Biochemist: The target is a nucleotidyltransferase domain protein from Ruminococcus.

Target sequence: MVTLEEMLNDETIQDIIKYAKQYDLDKVVLFGSRAKGIARKFSDYDLLIYGDEPSMLDYYLFLTDEYLSPYSFDVVIDGHYSKELKEEVDNTGVVIYEKVR

Starting nanobody, numbered sequentially along the chain: QVQLQESGGGLVQPGGSLRLSCAASGSIFRRSAFGWYRQAPGKQREQVATILTEKYIEYADSVKGRFTISRDNAKNTVYLQMNSLKPEDTAVYYCNAKWRTSSGKTEESWGQGTQVTVSS

The predicted pose of the binder on its target:
Amino acid sequence: MVTLEEMLNDETIQDIIKYAKQYDLDKVVLFGSRAKGIARKFSDYDLLIYGDEPSMLDYYLFLTDEYLSPYSFDVVIDGHYSKELKEEVDNTGVVIYEKVR
Amino acid sequence: QVQLQESGGGLVQPGGSLRLSCAASGSIFRRSAFGWYRQAPGKQREQVATILTEKYIEYADSVKGRFTISRDNAKNTVYLQMNSLKPEDTAVYYCNAKWRTSSGKTEESWGQGTQVTVSS
Repeated sequence: MVTLEEMLNDETIQDIIKYAKQYDLDKVVLFGSRAKGIARKFSDYDLLIYGDEPSMLDYYLFLTDEYLSPYSFDVVIDGHYSKELKEEVDNTGVVIYEKVR
Repeated sequence: QVQLQESGGGLVQPGGSLRLSCAASGSIFRRSAFGWYRQAPGKQREQVATILTEKYIEYADSVKGRFTISRDNAKNTVYLQMNSLKPEDTAVYYCNAKWRTSSGKTEESWGQGTQVTVSS
């Protein structure tokens, strides 16, 4: 079983959080196999991101096009997901970053 | 900075179609969020459609199923395909772009607008 503390030791998750701060996102939720603790070694990082539209777009493009990683990222933008995905995120998602207001 | 120029407006019969184009200038087209807005006389400007990537698109309820927004990164152009036009679609249509500057501020640009008239 993977705890939040163990997730935060993951260097890729540390980078996800670092860049979420840099791009001034409001929140990042990890979901999918890594949030459920059933990920394989090279499973995707599934992320739901929150923020203003230009910031979310820049972060999305950075992670998908520019960030150097052996892993693939599935970055979902707030307001653009199915009810089924929203239910999965609500049930098993793990908030890994949230801006202090 | 992004400068925007709309085209493709005109007069059309109810049930007809038009395709609006928004030509963008500037180096940050790919990193810009785009939208189409419209304003009828005496009414507030309203959102019609927005696009972040081809994967992330949003429509106003009044146009869903009839209008399609798209972007062509090679041509630096955003489109609005308008089908099944109704008299209530009559308005000036504006293209909008928003982007994040290197200092982290959001900037915004508007086109001058193109008139769409749907006459009975």

All structures and binding effects here are computed predictions, not experimental findings.

What's the verdict on the nanobody mutation T106->R?

Structural biologist: Favourable: predicted binding improves. In CDR3, threonine hydrogen-bonds to target D52. The longer, positively charged arginine forms salt bridges with target D24 and D52 and a hydrogen bond to S55. Binder R100 also gains a salt bridge to target D58 and a hydrogen bond to the Y23 backbone. Positive charge seems to suit this acidic patch, and the variant becomes the parent sequence.

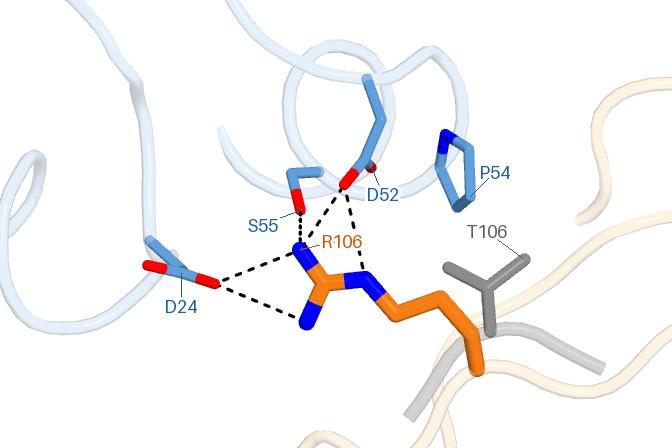
T106->R, with the old side chain gray, the new one orange, and target D24, D52, P54 and S55 blue. Dashes in these pictures mark polar contacts in a single prediction; some don't hold up in repeat predictions, and the text doesn't count them.

Biochemist: If we make Y56->F, do we lose affinity?

Structural biologist: No, we are predicted to gain it. Either ring at this CDR2 position rests against target Y60, I77 and H80. Removing the hydroxyl costs a hydrogen bond to the target's V75 backbone, and binder R100 loses its bond to the target's Y23 backbone. Those losses don't explain a gain, though burying the hydroxyl may cost more than its bond repays. F56 is carried forward.

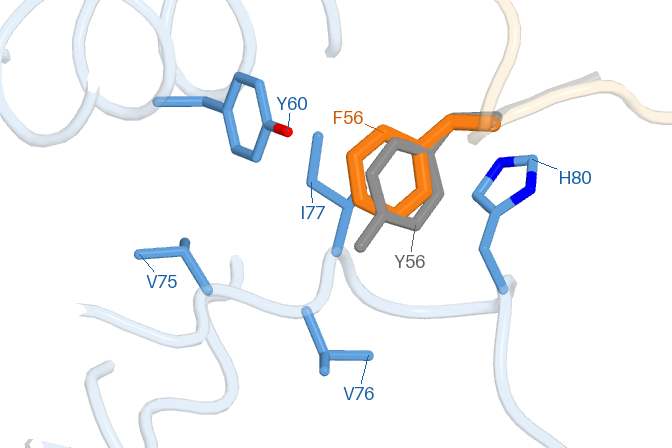
Y56->F beside target Y60, V75, I77 and H80.

Biochemist: Can I order F56->I + R106->M without worrying about losing binding?

Structural biologist: No, binding is expected to drop sharply. The variant has no reliable placement on the target, so its contacts are unknown. It gives up both the ring against target Y60, I77 and H80 and the charge paired with D24 and D52. Either loss could matter, and the parent sequence stays.

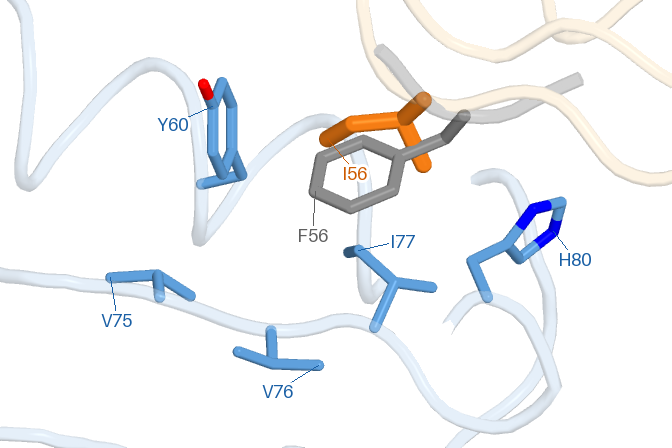
F56->I beside target Y60, I77 and H80.

Biochemist: Does E58->Y sacrifice binding strength?

Structural biologist: No, modelled strength is about the same. The CDR2 glutamate sits near the equally negative target E53, whereas tyrosine only grazes H80. Binder L52 gains contact with target L57, the binder's I57 backbone bonds to target H80, and binder K98 pairs with target E53. These apparent benefits bring no clear advantage, so E58 stays.

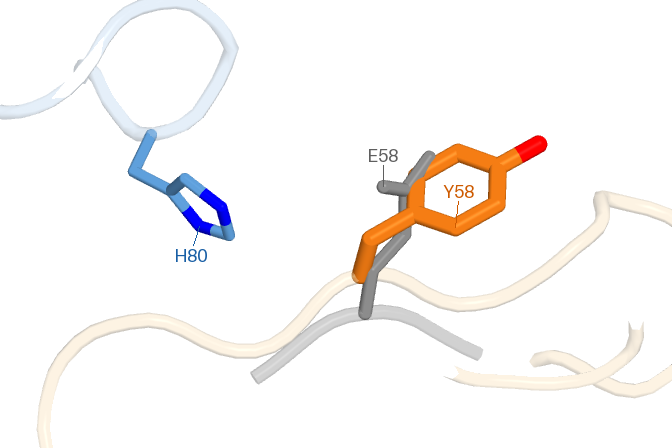
E58->Y beside target H80.

Biochemist: Is R30->S + F56->Y favourable or unfavourable for binding?

Structural biologist: Unfavourable, by prediction. In CDR1, R30 gives up a salt bridge to target D65, and serine just brushes L61. Tyrosine restores the hydrogen bond to the target's V75 backbone, and binder K98 pairs with target E53. Since tyrosine already trails phenylalanine at 56, the decline need not come from serine. Neither mutation is kept.

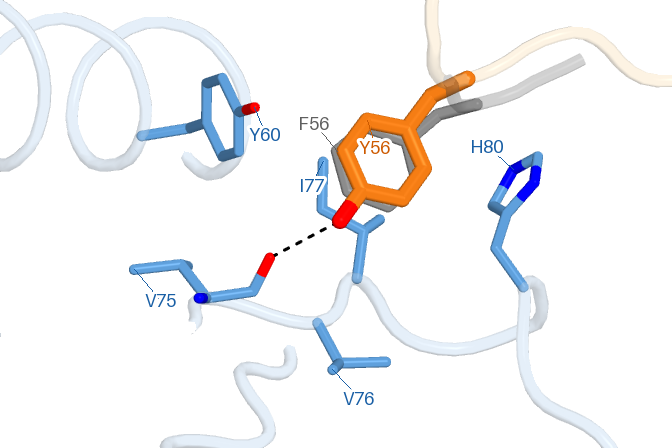
F56->Y beside target Y60, V75, I77 and H80.

Biochemist: Pick the word for the S32->G variant's binding: stronger or weaker?

Structural biologist: Weaker, as computed. Both residues at this CDR1 position only skim target L57, so the contacts offer no explanation. Glycine may make the loop more flexible and costlier to hold in its bound shape. The parent sequence is unchanged.

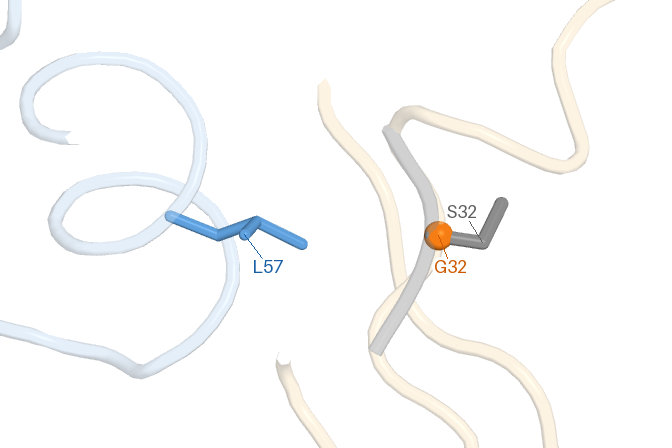
S32->G beside target L57.

Biochemist: What's the verdict on R106->N?

Structural biologist: Unfavourable, with weaker predicted binding. Asparagine offers a hydrogen bond to target D52 in place of arginine's salt bridges to D24 and D52 and its bond to S55. Binder R100 also loses its pairing with target D58. A short, neutral amide seems a poor substitute among these carboxylates, so R106 stays.

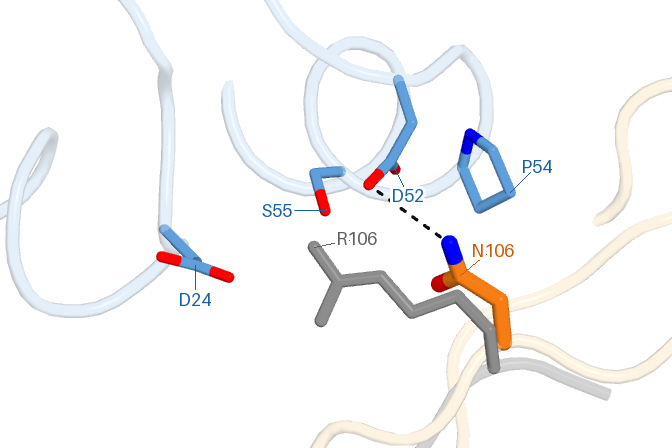
R106->N beside target D24, D52, P54 and S55.

Biochemist: If we make R106->L, do we lose affinity?

Structural biologist: Yes, computed affinity falls. Leucine lies against target D52 and P54 but makes none of arginine's polar contacts. Binder R100 takes over the salt bridges to target D24 and D52, while leaving Y23, P54 and D58. One arginine apparently cannot do the work of two, and we keep R106.

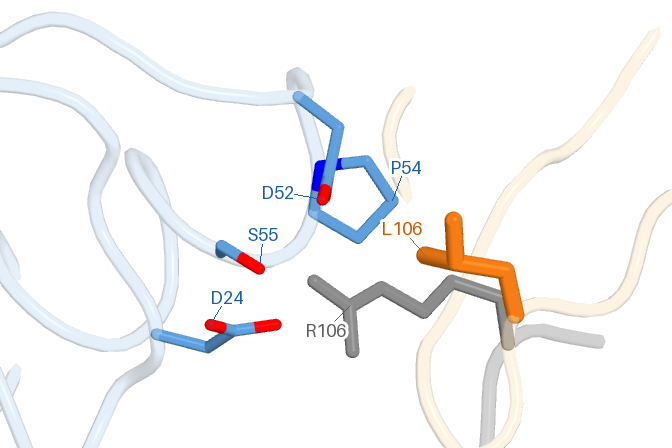
R106->L beside target D24, D52, P54 and S55.

Biochemist: Can I order F56->L and expect to keep binding?

Structural biologist: No, predicted binding drops steeply. Leucine still meets target Y60 and I77 but loses the side-chain contact with H80, and binder L52 trades target I77 for L57. New contacts from binder T50 to target E53 and from the binder's I57 backbone to target H80 don't compensate. This surface probably needs a broad, flat ring, so F56 stays.

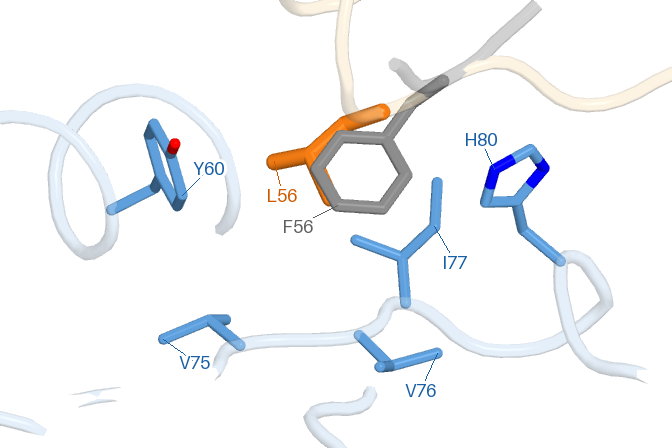
F56->L beside target Y60, I77 and H80.

Biochemist: Does A33->V sacrifice binding strength?

Structural biologist: No, modelled strength improves. Alanine in CDR1 hardly reaches target E53 and L57, while valine fits against both and against P54. Binder L52 also gains contact with target L57. The two extra methyl groups likely fill a gap at the interface, and V33 joins the parent sequence.

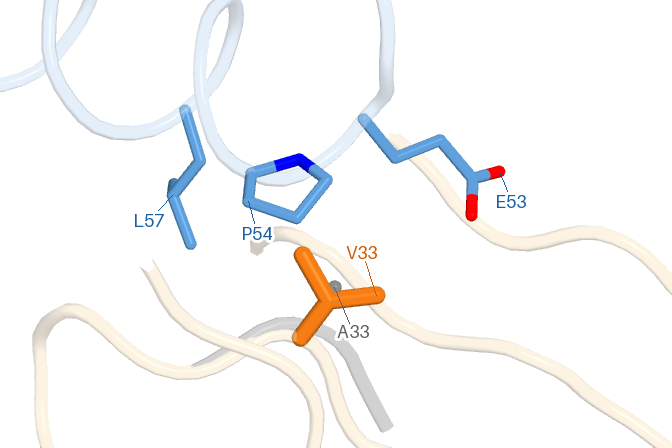
A33->V beside target E53, P54 and L57.

Biochemist: State whether R100->G is favourable or unfavourable for binding.

Structural biologist: Strongly unfavourable in the prediction. This CDR3 arginine lies along target Y23, P54 and S55 and forms a salt bridge with D58. Glycine retains only a glancing contact with target P54. Binder R106 settles against target D52 and P54, but that apparently cannot replace a side chain supplying both packing and charge. R100 stays.

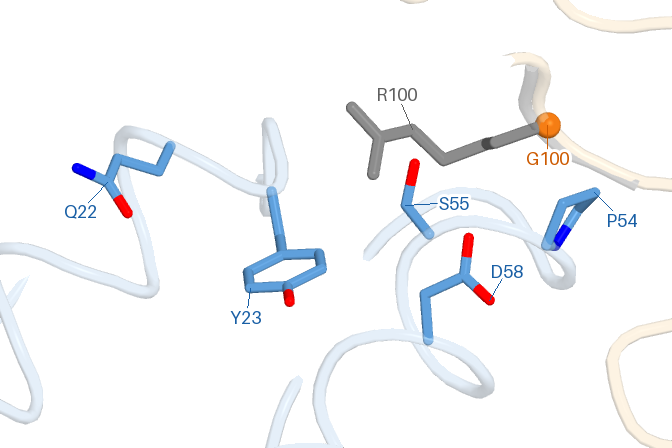
R100->G beside target Y23, P54, S55 and D58.

Biochemist: Stronger or weaker for T50->D + K98->A?

Structural biologist: Predicted to be much weaker, with no dependable bound arrangement. In the parent sequence, T50 in CDR2 lightly touches target E53, and K98 in CDR3 grazes target P54. Adding an acid and removing a base could both hurt against an acidic surface, but their effects can't be separated. Neither is kept.

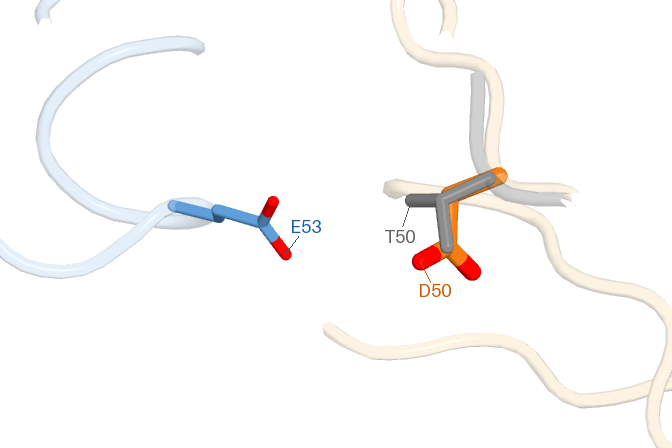
T50->D beside target E53, with the variant laid onto the parent's pose.

Biochemist: What's the verdict on S32->L + F34->V?

Structural biologist: Favourable: computed binding improves. Leucine at 32, like serine, only skims target L57, and neither residue at 34 makes lasting contact with the target. The contacts don't account for the gain. The pair may change how CDR1 is supported, but neither mutation can be credited alone. Both enter the parent sequence.

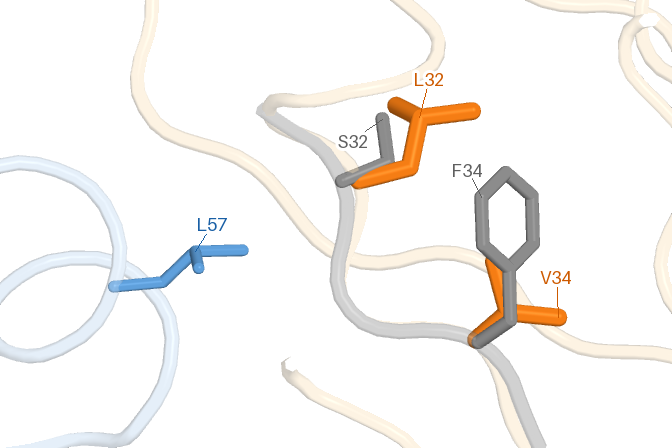
S32->L + F34->V, shown with target L57.

Biochemist: If we make L52->P + E58->R, do we lose affinity?

Structural biologist: Yes, predicted affinity falls a long way. L52 in CDR2 nestles against target E53, L57 and I77, whereas proline meets H80 instead. Arginine at 58 removes the like charge near target E53 but scarcely reaches H80. Lost packing or proline's backbone constraint may be responsible, though arginine could contribute too. We keep the parent sequence.

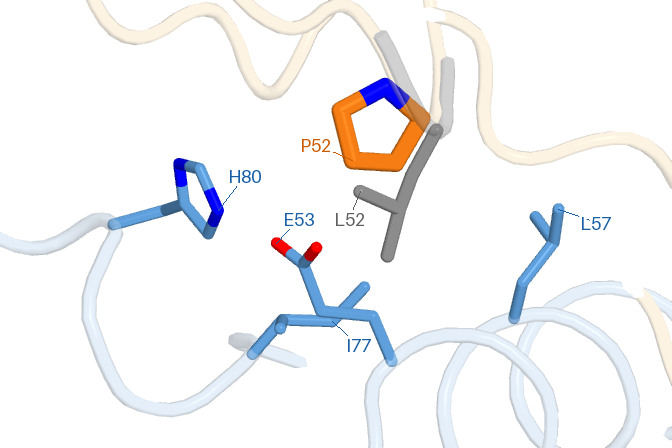
L52->P beside target E53, L57, I77 and H80.

Biochemist: Can I order V33->T without worrying about losing binding?

Structural biologist: No, binding is expected to drop. Threonine has nearly valine's shape, yet it holds on to target E53 alone, losing P54 and L57. Swapping a methyl for a hydroxyl probably suits those nonpolar neighbours poorly. V33 stays.

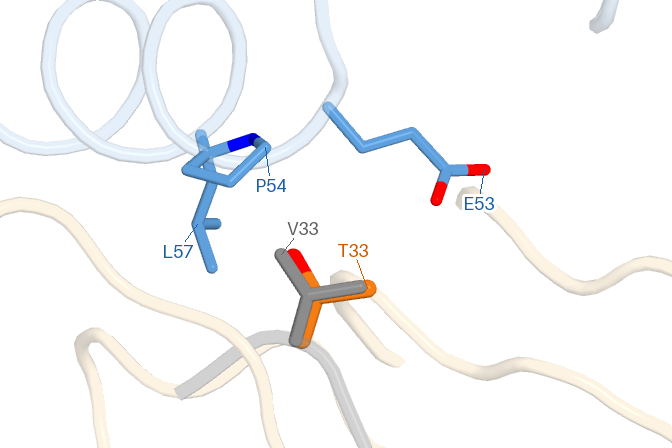
V33->T beside target E53, P54 and L57.

Biochemist: Does R30->Y sacrifice binding strength?

Structural biologist: Yes, modelled strength declines. In the current parent sequence, R30 no longer pairs with target D65 and only brushes L57 and L61. Tyrosine sits more firmly against target L61, so the contacts don't explain the loss. Arginine's charge may help at longer range, and R30 stays.

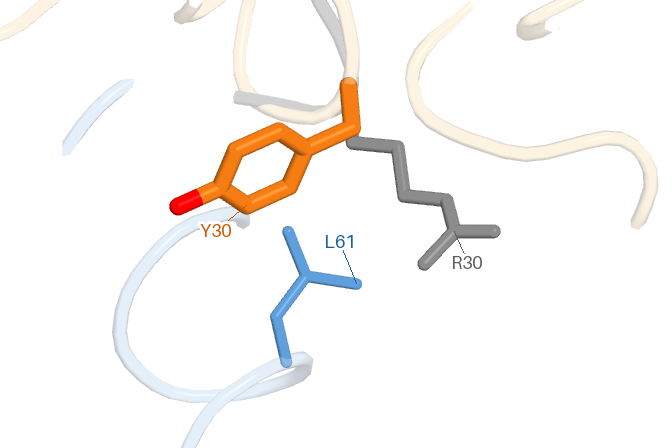
R30->Y beside target L61.

Biochemist: Is R31->I + R106->Q favourable or unfavourable?

Structural biologist: Very unfavourable, by prediction, and the binder can't be placed with any certainty. In the parent sequence, R31 in CDR1 pairs with target D58, while binder R106 engages target D24, D52 and S55. Removing both charges plausibly undermines attraction to the acidic surface, though the share due to R31 is unknown. Both arginines stay.

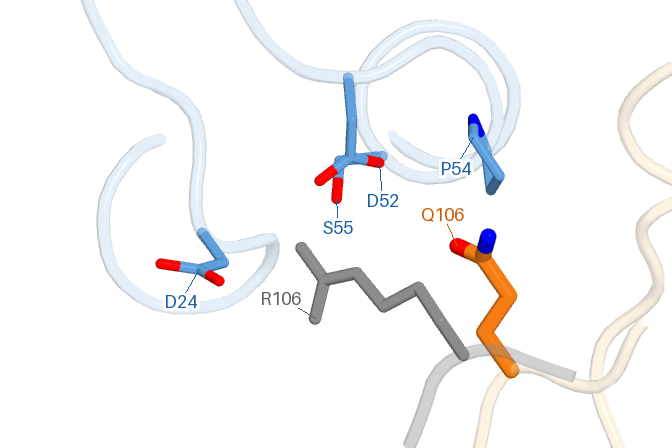
R106->Q beside target D24, D52, P54 and S55, with the variant laid onto the parent's pose.

Biochemist: Pick the word for L52->N: stronger or weaker?

Structural biologist: Far weaker, as computed. Leucine's close fit against target E53, L57 and I77 gives way to faint contacts with E53, L57 and H80. A polar amide seems ill suited between the target's leucine and isoleucine, so L52 stays.

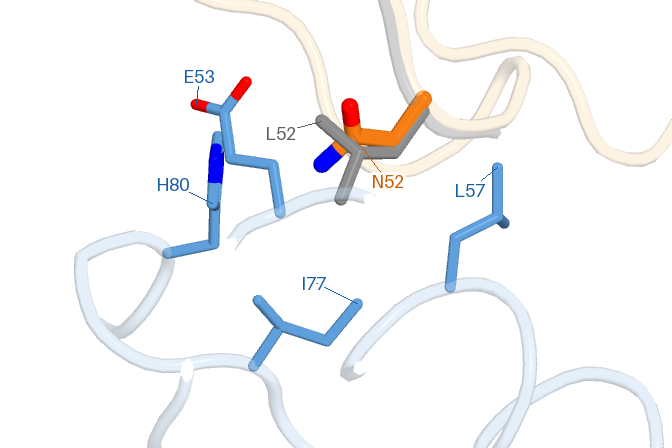
L52->N beside target E53, L57, I77 and H80.

Biochemist: Which sequence comes out best overall?

Structural biologist: The one carrying S32->L + A33->V + F34->V + Y56->F + T106->R. It is predicted to bind far better than the start, with a confidently modelled interface.

Final sequence: QVQLQESGGGLVQPGGSLRLSCAASGSIFRRLVVGWYRQAPGKQREQVATILTEKFIEYADSVKGRFTISRDNAKNTVYLQMNSLKPEDTAVYYCNAKWRTSSGKREESWGQGTQVTVSS

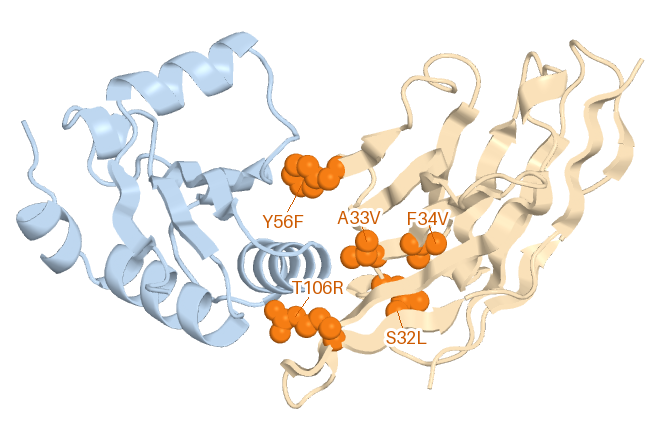
The final complex, with the target pale blue, the binder pale orange and the side chains that differ from the start as orange spheres.

Biochemist: What does this target want from a binder?

Structural biologist: The predictions favour positive charge facing its acidic residues, combined with close nonpolar packing. Binder R106 pairs with target D24 and D52, and binder R100 and R31 pair with target D58. Single mutations support arginine at 100 and 106, while the evidence for 31 is less direct.

For packing, they favour valine at binder position 33 against target E53, P54 and L57, leucine at 52 against target E53, L57 and I77, and phenylalanine at 56 against target Y60, V76, I77 and H80. Binder T53 also rests on target Y60, though no variant tests it. The binder's R30 and its L32 and V34 pair are preferred despite little direct contact.

They argue against neutral replacements for the binder's interface arginines, polar side chains at 33 or 52, losing the ring at 56, and glycine at 32. An extra hydrogen bond or salt bridge is no guarantee of better predicted binding, as tyrosine at binder positions 56 and 58 shows.